Engineer: The target is a DUF1934 domain-containing protein from Bacillota.

Target sequence: MAKIPIRIHMISNDTVQDFETFGIYDANLGILKYVDCDSSKTHVLLDFHNGTLTRENKDIKFILTFDINKDKILNCKLKEMNQILSFNLKTISLEQQEHLFRVSYEIIVERETISKIYYEINY

Starting minibinder: KSIIDLYFEVAGFLSDDLRKKYYEMVDLAEEGTDPDKAKRLFVKILKDTKKKDRRDALIEFFGKLYPDNEKMQALAKAARFIQ

In silico complex, binder last:
Amino acid sequence: MAKIPIRIHMISNDTVQDFETFGIYDANLGILKYVDCDSSKTHVLLDFHNGTLTRENKDIKFILTFDINKDKILNCKLKEMNQILSFNLKTISLEQQEHLFRVSYEIIVERETISKIYYEINY
Amino acid sequence: KSIIDLYFEVAGFLSDDLRKKYYEMVDLAEEGTDPDKAKRLFVKILKDTKKKDRRDALIEFFGKLYPDNEKMQALAKAARFIQ
């Protein structure tokens, strides 16, 4: 497990976010953890072996499971309400190279794409 | 922001077509009828609202429109964070 510099580039609908930070990388477990630059200080866990991205803060926890062949269910745990809400997750593209992960995906509610996201991390 | 402030803010940035859906959503909520249709209208308006500050205003308004509906509160809360 090593502390490494990382760069995140994320496009969420019309909003572009670029930032650099440090992440905790474990090559044997195939995981990368970092803290997002948002006001909630969301903790992010990227699991390269399972193809998942977990986001968690004091209000919410959800796990994005990426699969280009099959739409997945995105379960969102709302902590104060003690409820789980489900969305559809469609993976458009997914690429992992040494030191680079990129994914495009859509979040779908009531058969409507409510968010289109491109997420790229250089580690 | 009050619900009245948000109502006019959201109405102001929507296109004519989206604003018609928005008014219908508000009417359904005020009548206390067909909350599933109001939810579908919200989702359609959100789909076509791309700027973050506008999405946030719409989401906050929807939550205030349904203050006692647990399902609508959950949707509004999740919609702010899901990326």

Analyst: Every structure and binding outcome here is computed rather than measured.

Engineer: The first mutant is K50F+A74I. Binder K50, in a loop, rests against target D14, and A74, in helix 5, against target M81. What happens?

Analyst: Predicted affinity falls sharply. The model finds no reliable placement for the binder, so contacts cannot tell us which swap is responsible.

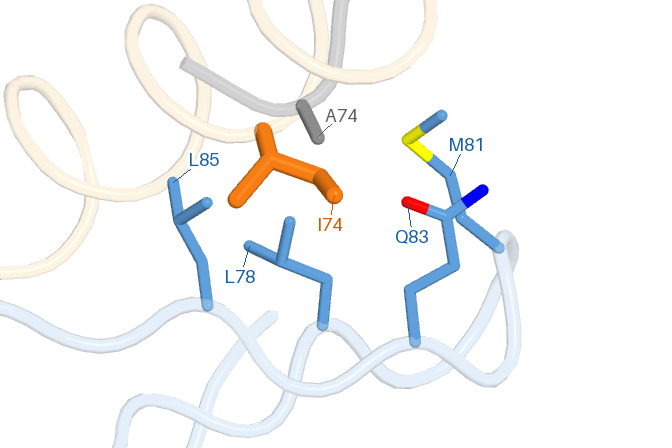
A74I laid onto the earlier pose near target L78, M81, Q83 and L85, with the old side chain gray, the new orange and target residues blue. The close-ups each come from a single predicted structure, whose polar contacts are dashed; some don't hold up in repeat predictions, and the text doesn't count them.

Engineer: What about K51H+I82Y? Loop residue K51 grazes target D14, while I82 in helix 5 nestles among target F62, C76, F87 and I107.

Analyst: It comes out far behind in the prediction. H51 has no lasting contact, and Y82 trades target C76 and F87 for L64 and L74. This greasy patch may suit a bulky, polar-tipped ring poorly, though neither swap is isolated.

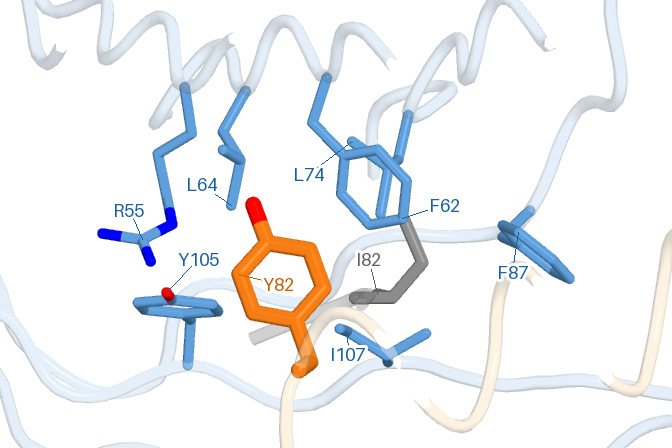
I82Y among target F62, L64, L74, F87 and I107.

Engineer: In helix 5, A78 touches target F87, and F81 lies against target D59 and I60. How does A78I+F81M do?

Analyst: The pair is expected to reduce affinity. M81 on the binder keeps the same partners, and I78 adds target I60, C76, L78 and L85. Those extra contacts may reflect crowding, or the lost ring may matter.

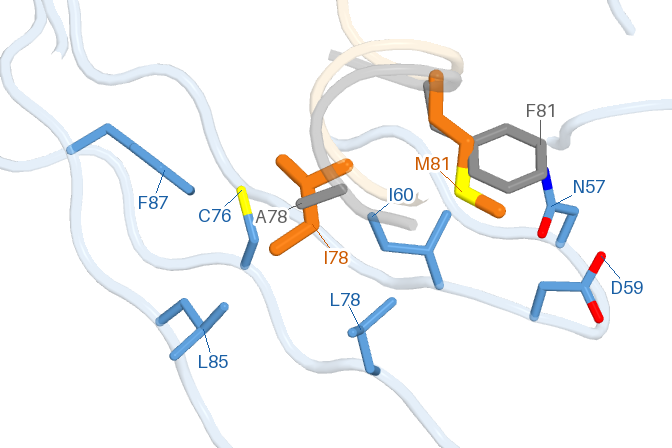
A78I+F81M beside target D59, I60, C76, L78, L85 and F87.

Engineer: And L46Y+R55L? L46 in helix 3 leans on target I114. R55 in helix 4 hydrogen-bonds to that residue's backbone and to target S115.

Analyst: Predicted affinity falls steeply, and no trustworthy pose emerges. Leucine's side chain cannot make arginine's hydrogen bonds, a plausible cost, but tyrosine's bulk could also contribute.

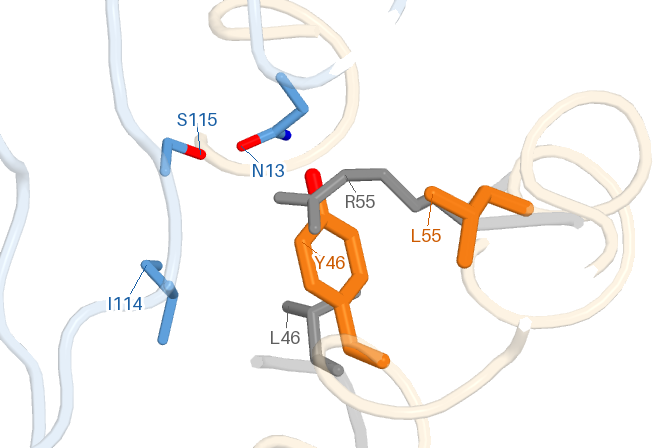
L46Y+R55L near target N13, I114 and S115.

Engineer: E70D+A74L changes helix 5, where E70 brushes target M81 and Q83, and A74 meets target M81. Where does it land?

Analyst: Behind the incumbent in the prediction. D70 only skims target M81, while L74 reaches target L78, M81, Q83 and L85. Binder K77 loses its contact with target M81, so leucine may be nudging the helix away.

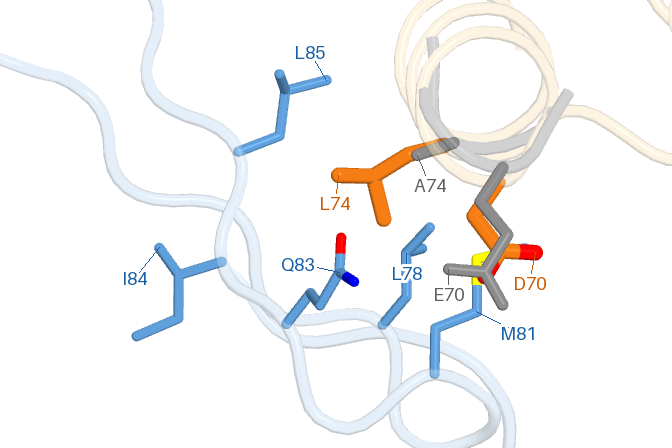
E70D+A74L beside target L78, M81, Q83 and L85.

Engineer: Binder K47 forms a salt bridge with target E112. Binder K77 forms one with target E80 and touches target M81. What does K47E+K77Y do?

Analyst: Predicted affinity falls. Y77 hydrogen-bonds to the backbone of target D59 and E80, but both bridges vanish, and E47 puts a negative charge near target E112. Poorer charge pairing is the likely cause.

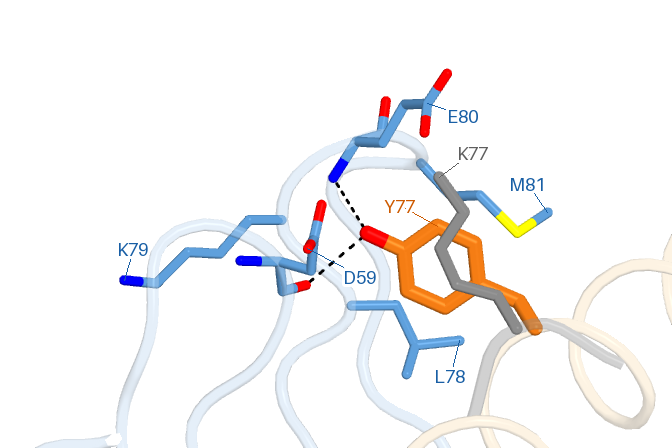
K77Y near target D59, L78, E80 and M81.

Engineer: A79, in helix 5, has no consistent target contact. What about A79V?

Analyst: This swap is expected to enhance affinity, and the mutant becomes the incumbent. V79 reaches target I114, suggesting that a little more hydrophobic bulk fills unused space.

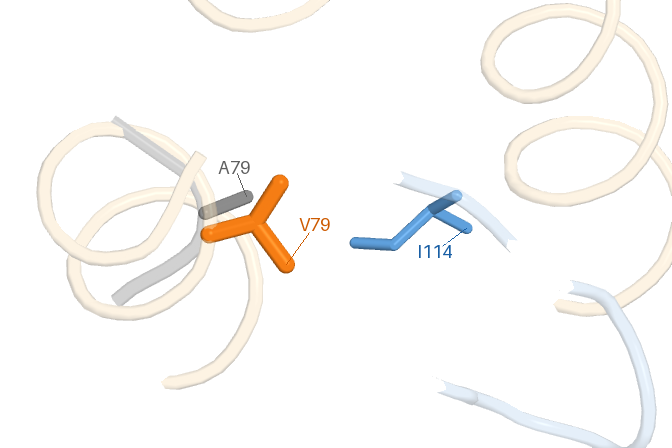
A79V beside target I114.

Engineer: On that background comes K50G+F81K. K50 touches target D14, and F81 covers target D59 and I60. The result?

Analyst: A large fall in predicted affinity. The binder shifts, and neither new residue holds a contact. Glycine may loosen the loop, and lysine may be a poor partner for hydrophobic target I60.

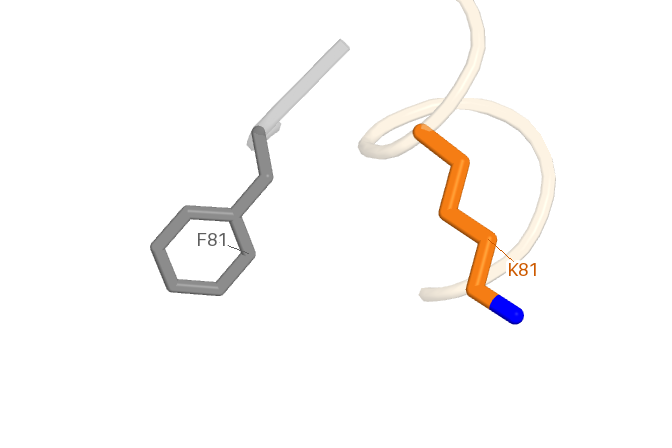
F81K, with the old binder laid onto the new pose and no target residue close enough to draw.

Engineer: How about K47Y+A74I? K47 pairs with target E112, and A74 now touches target M81 and L85.

Analyst: The prediction puts it far behind. Y47 gives up the salt bridge and lies against target T113, I114 and K116, while I74 adds target L78 and Q83. Lost charge pairing and crowding could both contribute.

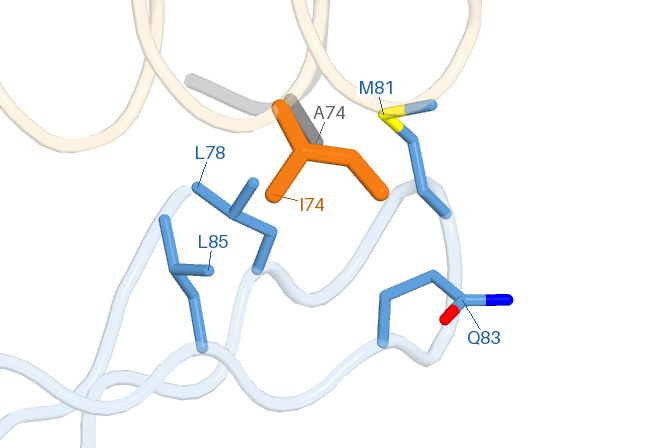
A74I among target L78, M81, Q83 and L85.

Engineer: A78 sits against target F87. What does A78M do alone?

Analyst: It is expected to reduce affinity. Methionine spreads across target I60, C76, K77, L78, Q83, L85 and F87. As with isoleucine earlier, more contact brings no benefit, so alanine probably lets the helix sit better.

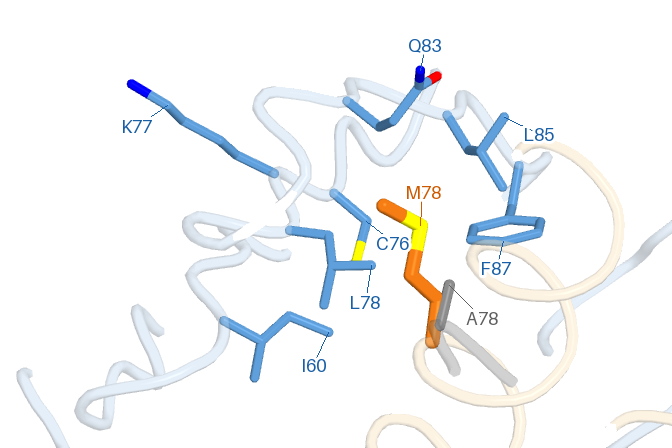
A78M among target I60, C76, L78, L85 and F87.

Engineer: Take E70D+L75Y. In the incumbent's helix 5, E70 hydrogen-bonds to target Q83, and L75 rests on target F87.

Analyst: Predicted affinity is about unchanged. Y75 touches target L85, F87 and V109 and hydrogen-bonds to target E110. However, D70 lacks the old hydrogen bond, binder K39 loses its bridge to target E110, and V79 moves from target I114 to F87. Gains and losses may cancel, and the incumbent stays.

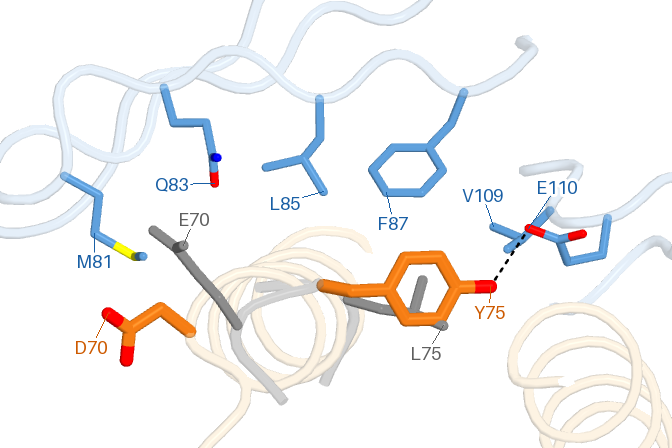
E70D+L75Y near target M81, Q83, F87, V109 and E110.

Engineer: And I82Q, where isoleucine contacts target F62, F87 and I107?

Analyst: That mutant comes out behind in the prediction. Q82 keeps target F62 and I107 and hydrogen-bonds to target S115, but loses F87. The bond probably cannot repay the cost of putting an amide in hydrophobic surroundings.

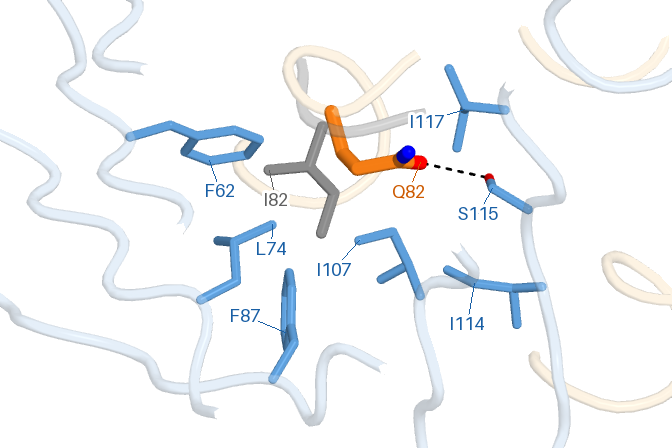
I82Q among target F62, F87, I107 and S115.

Engineer: What about A74V by itself? The alanine touches target M81 and L85.

Analyst: Predicted affinity falls. Valine adds target L78 and Q83. Every mutant with a larger residue here has trailed, and this one isolates the position, suggesting there is little room beyond a methyl group.

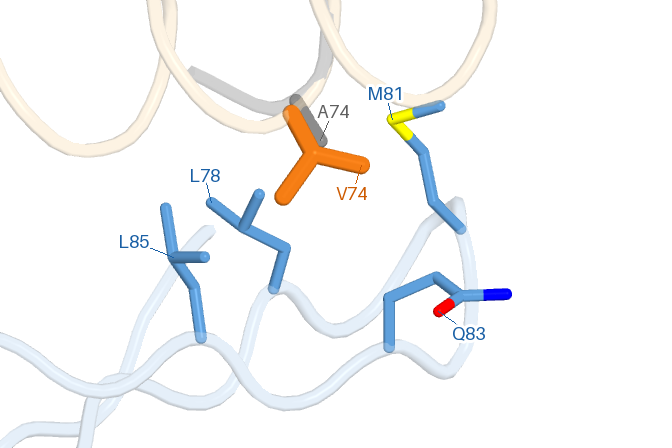
A74V beside target L78, M81, Q83 and L85.

Engineer: R40 in helix 3 only grazes target E110, and K50 lies against target D14. How does R40Q+K50I fare?

Analyst: It is roughly level in the prediction and is not kept. Q40 still grazes target E110, and I50 skims target N13 and D14. Neither positive charge seems essential, so the earlier losses involving K50 may reflect those particular replacements or their partner swaps.

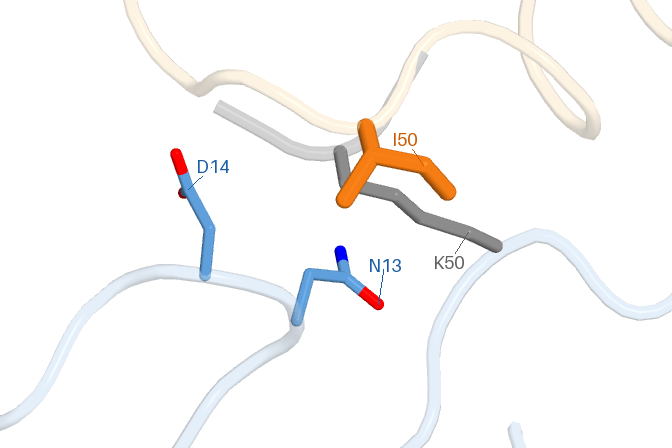
K50I near target N13 and D14.

Engineer: Consider V43T+Q83L. V43 in helix 3 contacts target V109, E110 and E112. The binder's terminal Q83 makes a backbone hydrogen bond to target S12.

Analyst: This is expected to reduce affinity greatly. Both positions keep those contacts, so nothing local explains it. Elsewhere, binder R55 loses its bond to target S115, and F81 leaves target D59, but neither swap can be singled out.

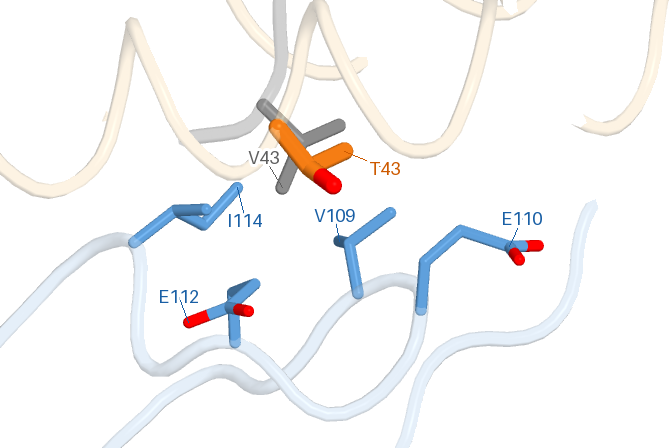
V43T beside target V109, E110, E112 and I114.

Engineer: And V43P+F81H? V43 meets target V109, E110 and E112, and F81 meets target D59 and I60.

Analyst: Predicted affinity rises, making this the incumbent. P43 keeps valine's partners, H81 retains target I60, and binder K44 gains a salt bridge with target E112. That bridge may explain the gain, though the credit belongs to the swaps as a pair.

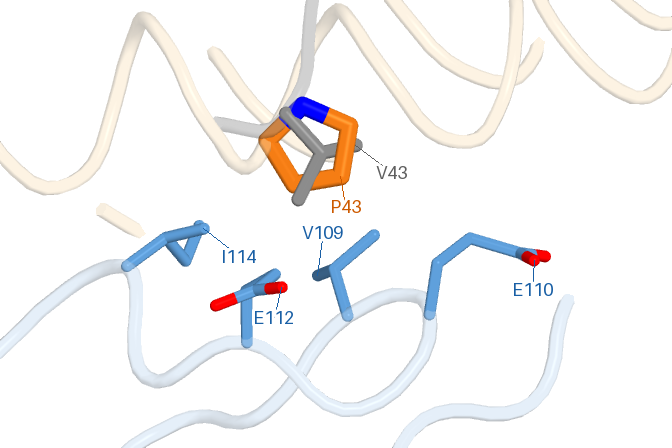
V43P beside target V109, E110, E112 and I114.

Engineer: Which design is best overall?

Analyst: The one carrying V43P+A79V+F81H, which comes out far ahead of the start in the prediction, with a confidently modelled interface.

Final sequence: KSIIDLYFEVAGFLSDDLRKKYYEMVDLAEEGTDPDKAKRLFPKILKDTKKKDRRDALIEFFGKLYPDNEKMQALAKAVRHIQ

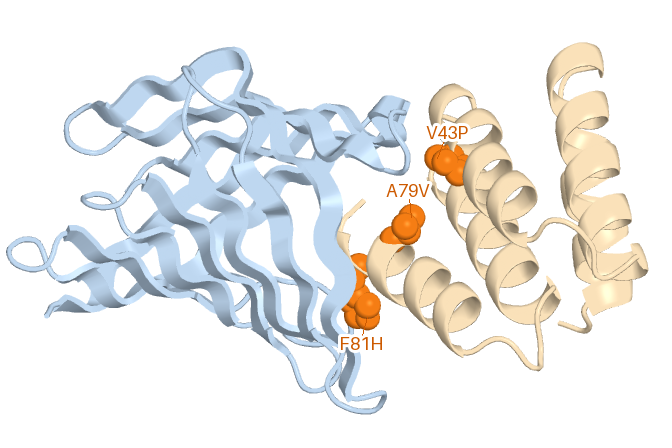
The final complex, with the target pale blue, the binder pale orange and the side chains changed by V43P+A79V+F81H as orange spheres.

Engineer: So what does this target want from a binder?

Analyst: The predictions favor a closely fitting, largely hydrophobic face on helix 5. Binder L75 covers target L85 and F87, and I82 sits among target F62, L74, F87 and I107. Binder positions 74 and 78 do best as alanine, while 79 benefits from valine, although its contact with target I114 is not evident in every model. Histidine at 81 and proline at 43 work together.

Around that core, the predictions favor lysines facing the target's glutamates: binder K39 with E110, K44 and K47 with E112, and K77 with E80. Binder L46 rests on target I114, and binder R55 hydrogen-bonds to target I114 and S115. They disfavor extra bulk at 74 or 78 and polar groups at 82. On the weaker evidence of paired swaps, they also disfavor giving up binder K47, R55 or K77, or the ring at 81.